# Substitutions in a nanobody designed against a Bacteroidales DUF3990 protein

## The starting interface

The target was a DUF3990 domain-containing protein from Bacteroidales, possibly a single domain of it, and the binder was a 126-residue nanobody (VHH). All structures and effects reported here are predictions from a structural model, plausible but not verified by experiment.

Target sequence: MIRLYHGSNMAIEQIDLSRSKRGKDFGQGFYLNANPDQAMEMAIRTARFMNEGQPPLSCFDFDETKADKARLHIKVFTDYSEEWAEFVVMNRKNASDIPAHSYDIVIGPIADDTVGVQIRRYMMGYLSAAALVEELKFKGNHAVQYFFGTHRAIEILKHIEL

Starting design: EVQLLESGGGLVQAGDSLRLSCAASGRTSSIQAYGWFRQAPGKEREFVAAIRWSDGSTYYADSVKGRFTISRDNAKNTVYLQMNSLKPEDTAIYYCAANTEPGLYAALIQGLYDYWGQGTQVTVSS

Predicted complex (target, then binder):
């Protein structure tokens, strides 16, 4: 059992996958972080035009053993890699409602603003895949995001009232 | 602080077995998982195996499943990697690492390992 956090401009009462944005690193879905400080930082950025209160942070328990026993398709990227970069590029380019992959859960390093710049340089042909990976390992913060892309995946999560 | 010291590397022939040891010392109470990683010449460091300290759950890269076994001795504060049916492609520097991040899948993620040993060379000749 691990605790994961979601930060946004609004408290999450129900997870609705149909309302998530396209073109994100691991696709359209629900993104969580095990680090509450990183999730809070995201919530503050999202709510910056609302100066009256603390931005909402939603908390979920993730039963990893239950996910494994349910035989969910789970992808874990062990580090920044050419495979990770190609996966992120594929998902970022996907403007359609059809997912670019069939994983229920994806776990891997974050593509923050610094990492995103290097990914765009790679997409434009200014970096080789090997050079991109070296840049990501040097500049990346190694923070990890947990992506839940299907209703089966969402059913594993338990919303926790703080 | 946590210090990790690998031993047991060497030169062996294909098909042989070898056992690596990793002795942990210092503030080991915060450690959630120990892992073995390897780096072959000219390649990126890759995950080999991990053991979660709380319940002894084990995880393996597909390339080593059925051949390698990670284990622990709590009394000695030591983690082992038993490597059977060794192949030339197993030739690498093997690193022991420790991770303080809770969670099953966190044990697989190299960037979450804060403590690393110096490495021990394993060479498998054909």
């Amino acid at each position: 059992m691990i605790r994961l956090y979601h930060g946004s401009n609004m408290a999450i009462e129900q997870i609705d996958l149909s309302r998530s944005k396209r073109g994100k690193d691991f696709g359209q879905g629900f993104y969580l972080n095990a680090n509450p400080d990183q999730a809070m930082e995201m919530a503050i950025r999202t709510a910056r035009f609302m100066n009256e209160g603390q931005p909402p942070l939603s908390c979920f328990d993730f039963d990893e053993t239950k996910a494994d026993k349910a035989r969910l398709h789970i992808k874990v990227f062990t580090d920044y890699s050419e495979e990770w970069a190609e996966f992120v590029v594929m998902n970022r380019k996907n403007a359609s409602d059809i997912p670019a992959h069939s994983y229920d859960i994806v776990i891997g390093p974050i593509a923050d603003d610094t990492v995103g710049v290097q990914i765009r340089r790679y997409m434009m042909g200014y970096l080789s895949a090997a050079a991109l990976v070296e840049e990501l390992k040097f500049k990346g913060n190694h923070a990890v995001q947990y992506f839940f892309g299907t209703h089966r995946a969402i059913e594993i999560l338990k919303h926790i009232e703080l | 602080e946590v210090q990790l010291l690998e031993s047991g590397g060497g030169l062996v022939q294909a098909g042989d077995s070898l056992r690596l040891s990793c002795a942990a010392s210092g503030r080991t109470s915060s450690i959630q998982a120990y892992g073995w990683f390897r780096q072959a010449p000219g390649k990126e460091r890759e995950f080999v195996a991990a053991i979660r300290w709380s319940d002894g759950s084990t995880y393996y890269a597909d390339s080593v499943k059925g051949r390698f076994t990670i284990s622990r001795d709590n009394a000695k504060n030591t983690v082992y990697l038993q490597m059977n049916s060794l192949k030339p492609e197993d030739t690498a520097i093997y690193y022991c690492a420790a991770n303080t991040e809770p969670g099953l899948y966190a044990a697989l993620i190299q960037g979450l390992y804060d403590y690393w040993g110096q490495g021990t060379q394993v060479t498998v000749s054909s």

Residues are numbered sequentially along each chain, not by an antibody scheme. The nanobody bound mainly through CDR3. Its Tyr105 lay against the target's Phe62, Glu64, Ile74, Val76 and Ile107, and both Leu104 and Tyr105 rested on Glu64 and hydrogen-bonded to it through their backbones. Binder residues Leu108, Ile109 and Leu112 together covered the target's strand residues Val76 and Val144. Binder Gln110 paired backbone to backbone with target Thr78 and also touched and hydrogen-bonded to Asp79. In the framework, Glu44 formed a salt bridge with target Lys137.

Each candidate was made from, and compared with, the best design so far, called the reference. All substitutions were in the nanobody.

## CDR3 from the Glu64 helix to the Asp79 loop

The first candidate, L104F, left predicted affinity about the same. Like leucine, the phenylalanine rested on target Glu64 and kept the backbone hydrogen bond. The larger ring found no new partner, and the starting design remained the reference.

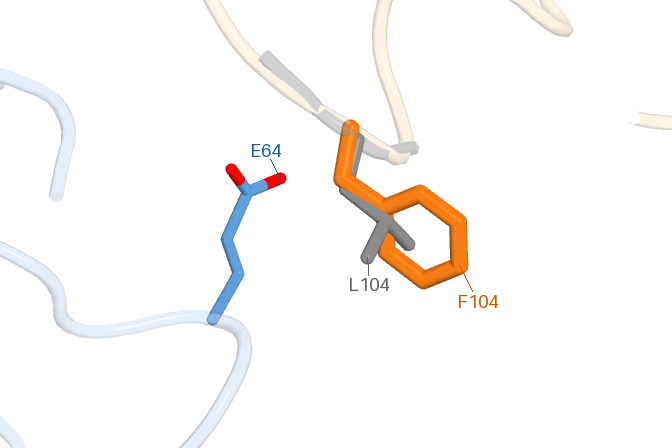
L104F beside target Glu64, with the old side chain in gray, the new one in orange and target residues in blue. In every panel, a dashed line is a polar contact in that particular model; some don't hold up in repeat predictions, and the text doesn't count them.

With Y105E/I109L, the modelled interaction became far weaker, and the nanobody could not be placed reliably. Glutamate replaced an aromatic ring with a negative charge among hydrophobic target residues and next to the acidic Glu64, a likely source of the loss. However, leucine also changed the shape of the side chain over target Val76 and Val144, so the two effects could not be separated.

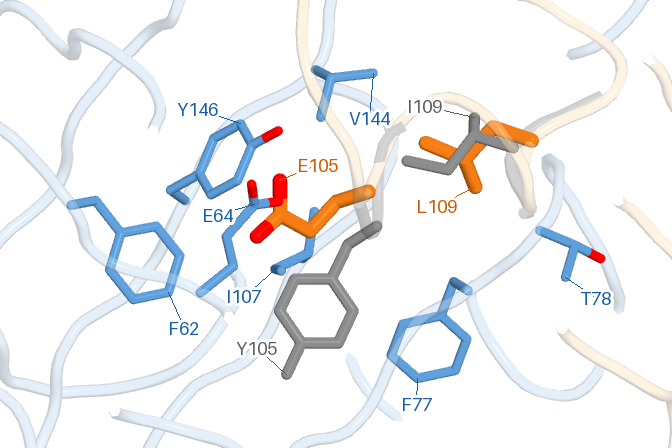
Y105E/I109L laid onto the earlier design's pose, with target Phe62, Glu64, Phe77, Thr78, Ile107, Val144 and Tyr146.

Q110Y gave a far lower predicted affinity. Gln110 had bonded to target Thr78 and Asp79, whereas the tyrosine candidate had no dependable binding geometry. Without new contacts to compare, the cause remained unclear.

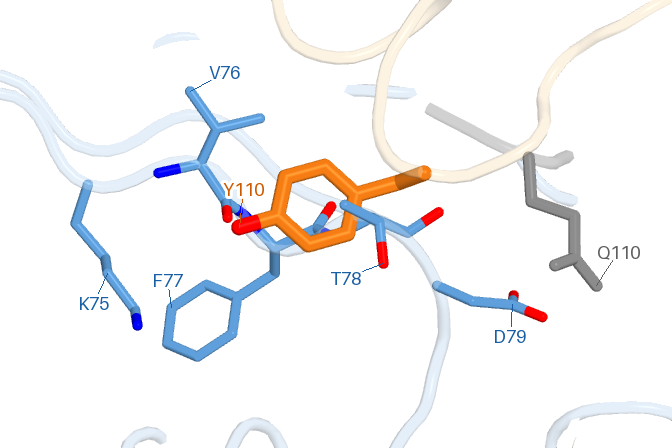
Q110Y laid onto the earlier design's pose, with the target segment from Lys75 to Asp79.

The pair L104I/Q110F made the modelled interaction far stronger and became the reference. Ile104 reproduced the contacts of leucine with target Glu64. Phe110 kept the backbone bond to Thr78, gave up the hydrogen bond to Asp79, and lay against Asp79 and His142. Binder Glu44 also came near the like-charged target Glu82. The added ring contact may have helped, but this candidate could not apportion the gain between its substitutions. Nor did the contacts explain why phenylalanine was accommodated when the similar tyrosine, in the starting background, was not.

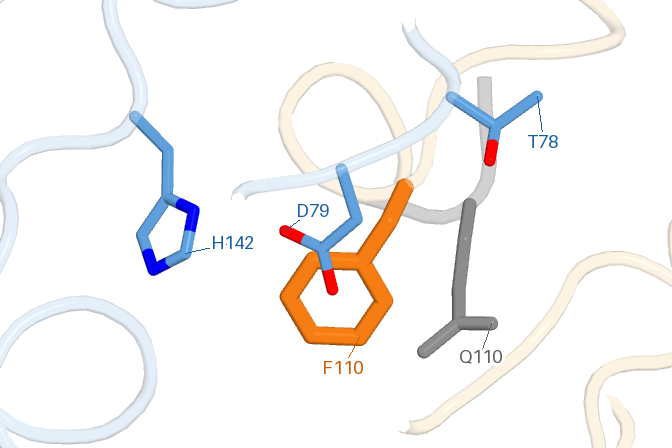
Q110F with target Thr78, Asp79 and His142.

## CDR3 around His142 and Val144

Predicted affinity was lower for F110L/G111S. Leu110 retained the contacts with target Thr78 and Asp79 but did not reach His142. Ser111, replacing a glycine that only grazed His142, leaned on that residue and hydrogen-bonded to its backbone. In the framework, Phe47 lost a contact with target Thr78, while Glu44 moved away from Glu82. The new hydrogen bond and the relieved repulsion were evidently not enough, though neither substitution could be blamed individually.

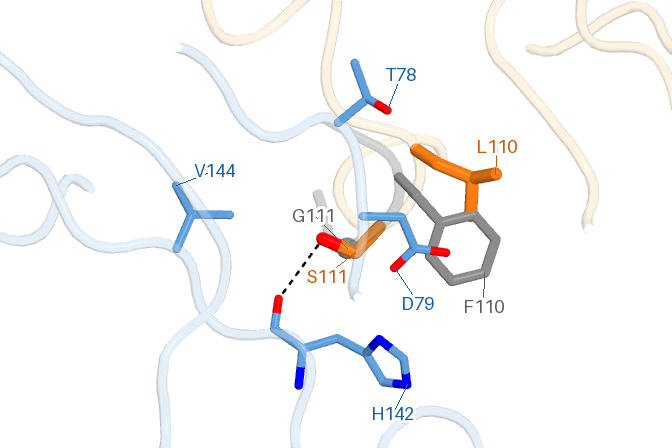
F110L/G111S with target Thr78, Asp79, His142 and Val144.

I104V/L112Y weakened the modelled interaction greatly. In the reference, Ile104 had touched target Glu64 and Leu112 had covered Val144, but the candidate did not settle into a credible complex. Tyrosine may have been too bulky for the space by Val144, although the shorter side chain at 104 could also have contributed.

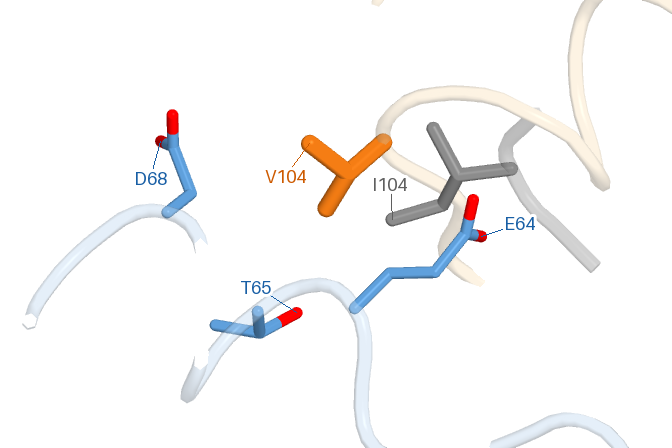
I104V with target Glu64, Thr65 and Asp68.

G111I raised predicted affinity and was carried forward in the new reference. Where glycine had hardly met the target, isoleucine nestled against Tyr80, Pro109, His142 and Val144. Framework Arg45 also gained a contact with target Asp79. The branched hydrocarbon probably filled a largely nonpolar recess that glycine had left empty and that the small, polar serine had only partly reached.

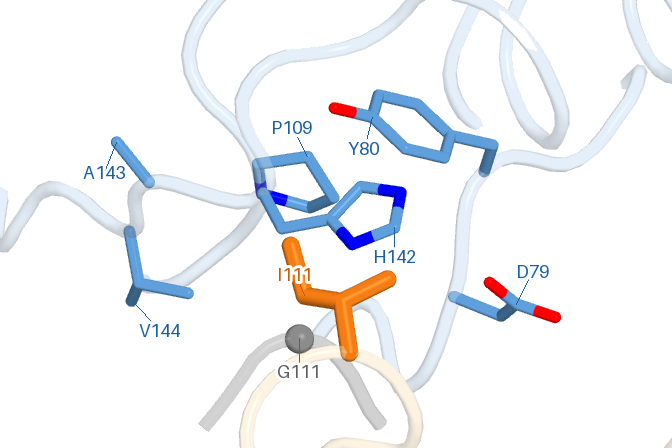
G111I with target Asp79, Tyr80, Pro109, His142, Ala143 and Val144.

## The Val76–Asp79 segment and the outlying CDRs

For L108G, predicted affinity was far lower, and no trustworthy arrangement of the complex emerged. Leu108 had lain over target Val76. Glycine removed that hydrophobic cover and allowed more backbone freedom, either of which could have unsettled this stretch of CDR3.

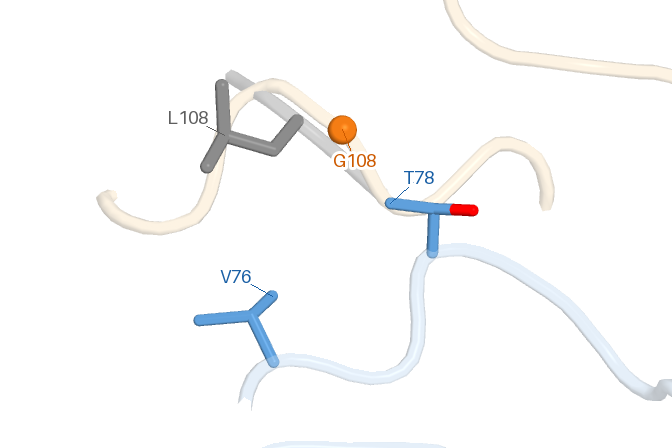
L108G laid onto the earlier design's pose, with target Val76 and Thr78.

In CDR1, S29F made no appreciable difference to the modelled interaction and was not kept. Neither serine nor phenylalanine touched the target consistently, so the extra hydrophobic surface apparently had nothing to engage.

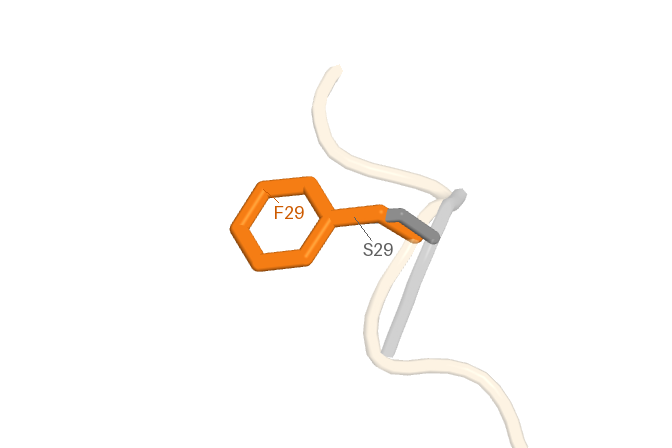
S29F, with no target residue close enough to be drawn.

F110Q, which restored the starting residue, lowered predicted affinity. Both residues held the backbone bond to target Thr78, and glutamine recovered its hydrogen bond to Asp79. Binder Ile111 now touched Asp79, and Glu44 left target Glu82 and regained its salt bridge with Lys137. Framework Arg45, however, lost both its close contact and its salt bridge with Asp79. Glutamine may have competed with the arginine for that carboxylate. In this background, the polar side chain served less well than the nonpolar one despite its extra hydrogen bond.

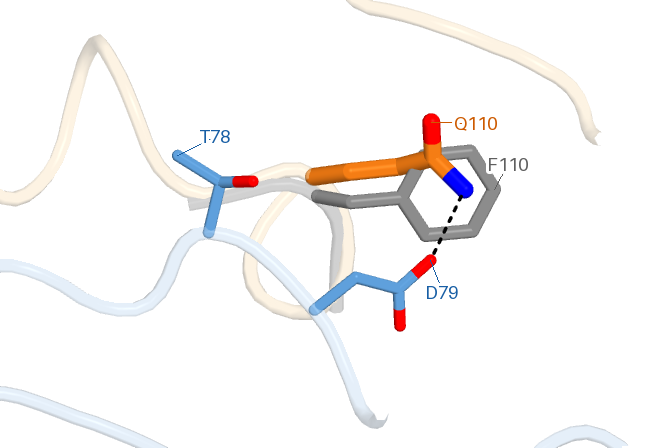
F110Q with target Thr78 and Asp79.

The modelled interaction was far weaker with I109H. Ile109 had spanned target Val76, Thr78 and Val144 in the reference, and with histidine the binding mode became uncertain. A flat, polar ring was probably a poor match for a surface made largely of methyl groups.

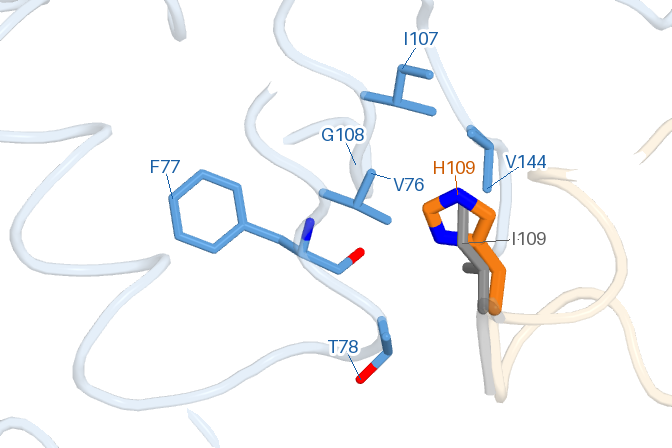
I109H with target Val76, Phe77, Thr78, Ile107, Gly108 and Val144.

F110A gave a higher predicted affinity, and this candidate became the reference. By this stage Phe110 touched only target Thr78 and Asp79, with Ile111 occupying the place beside His142. Alanine preserved both the backbone bond to Thr78 and the contact with Asp79, so the ring was dispensable. Framework Arg45 lost close contact with target Asp79 and Lys137, although its salt bridge to Asp79 survived. The contacts did not account for the gain itself; relief of crowding was one possibility.

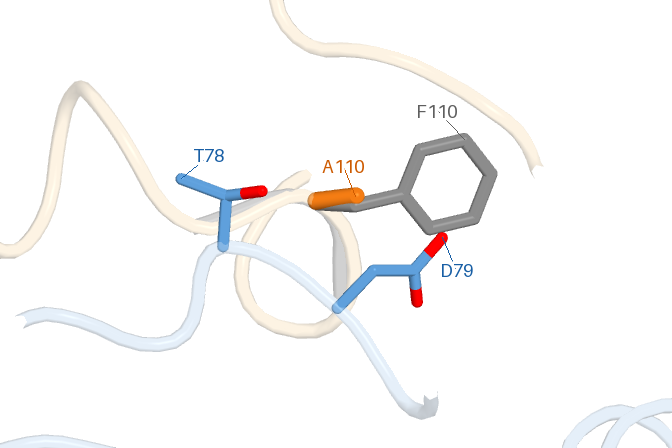
F110A with target Thr78 and Asp79.

Predicted affinity fell steeply with G103P/I109P, for which the model found no convincing complex. Gly103 had only brushed target Ile2 and Glu64, while Ile109 had covered Val76, Thr78 and Val144. Proline restricts the backbone and lacks an amide hydrogen, so either substitution could have distorted CDR3 next to one of its backbone bonds to the target.

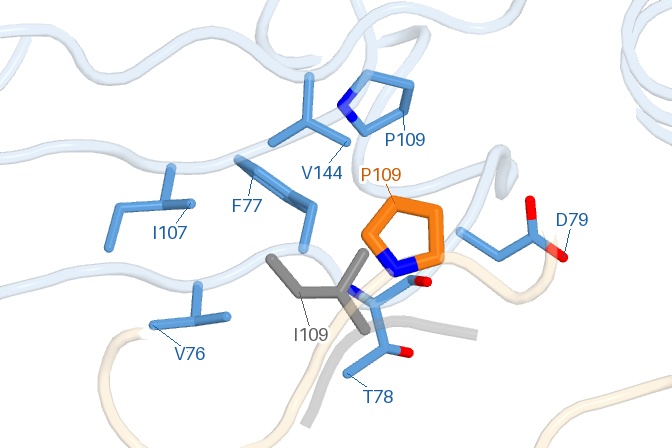
I109P with target Val76, Phe77, Thr78, Asp79, Ile107, Pro109 and Val144.

The CDR2 substitution W53R left the modelled interaction essentially unchanged, and the reference stood. Neither tryptophan nor arginine made a lasting contact with the target, which probably explained why so large a chemical change mattered so little.

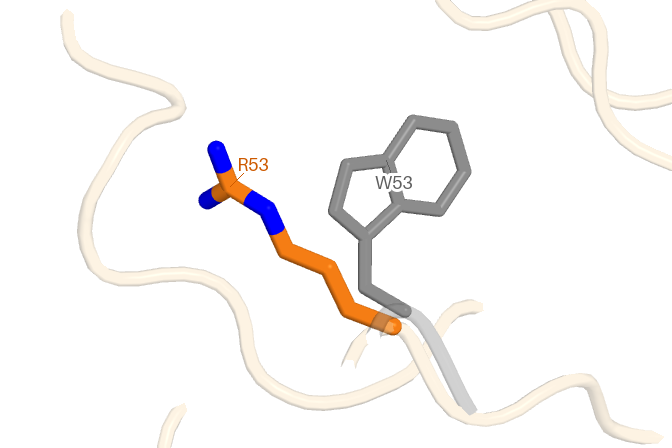
W53R, with no target residue near enough to be drawn.

I109V/L112A had about the same predicted affinity as the reference and was not adopted. Val109 kept the contact with target Val144 but lost Val76 and Thr78, and Ala112 only skimmed Val144. Elsewhere, binder Glu101 reached target Ala34, Ile111 reached Ala143, and Arg45 moved away from the like-charged Lys137. These shifts may have offset the lost contacts. Together, smaller nonpolar residues were tolerated at the two positions.

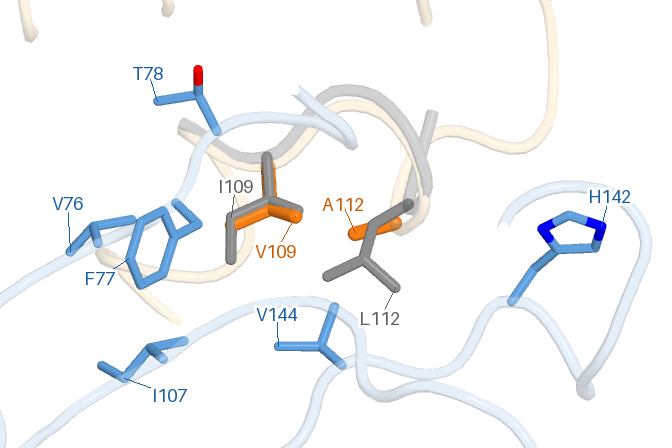
I109V/L112A with target Val76, Phe77, Thr78, Ile107, His142 and Val144.

## The resulting complex

The best design overall was the candidate produced by F110A, which carried L104I/Q110A/G111I relative to the start.

Final design: EVQLLESGGGLVQAGDSLRLSCAASGRTSSIQAYGWFRQAPGKEREFVAAIRWSDGSTYYADSVKGRFTISRDNAKNTVYLQMNSLKPEDTAIYYCAANTEPGIYAALIAILYDYWGQGTQVTVSS

Its predicted affinity was far higher than that of the starting design, and its interface was modelled with confidence. The framework supported CDR3, with Phe47 against target Thr78, Arg45 in a salt bridge with Asp79, and Glu44 touching Ser81 and hydrogen-bonding to the backbone of Glu82. Like charges remained close between binder Glu44 and target Glu82, and between binder Arg45 and target Lys137.

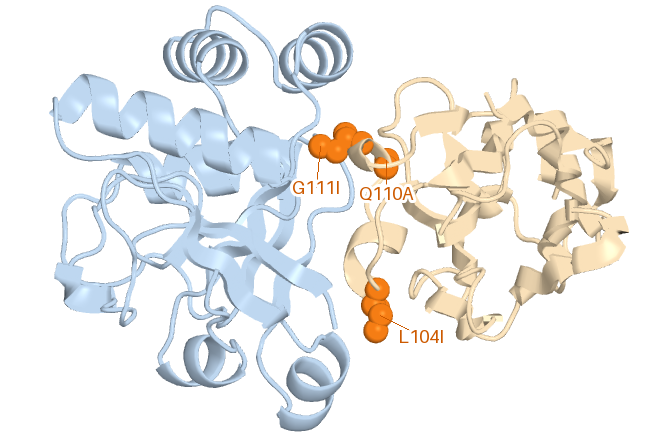
The whole final complex, with the target in pale blue, the binder in pale orange and side chains that differ from the start as orange spheres.

## What the target wants from a binder

The predictions favored a largely hydrophobic CDR3 held by backbone hydrogen bonds from positions 104 and 105 to target Glu64 and from 110 to Thr78. Tyr105 made the broadest contacts, although it was never changed alone. They favored keeping leucine at 108 over target Val76, an aliphatic residue at 109 by Val144, and isoleucine at 111 in the recess formed by target Tyr80, Pro109, His142 and Val144. With Ile111 present, position 110 did best as alanine, ahead of phenylalanine and then glutamine. Position 104 accepted several large hydrophobic residues, and 112 suited a nonpolar one no larger than leucine.

The predictions argued against glycine at 108, histidine at 109 and, at least in the starting background, tyrosine at 110. Glutamate at 105, tyrosine at 112 and prolines in CDR3 were also suspect, though each appeared only in a double substitution. The changes at 29 and 53, away from the interface, brought no predicted benefit.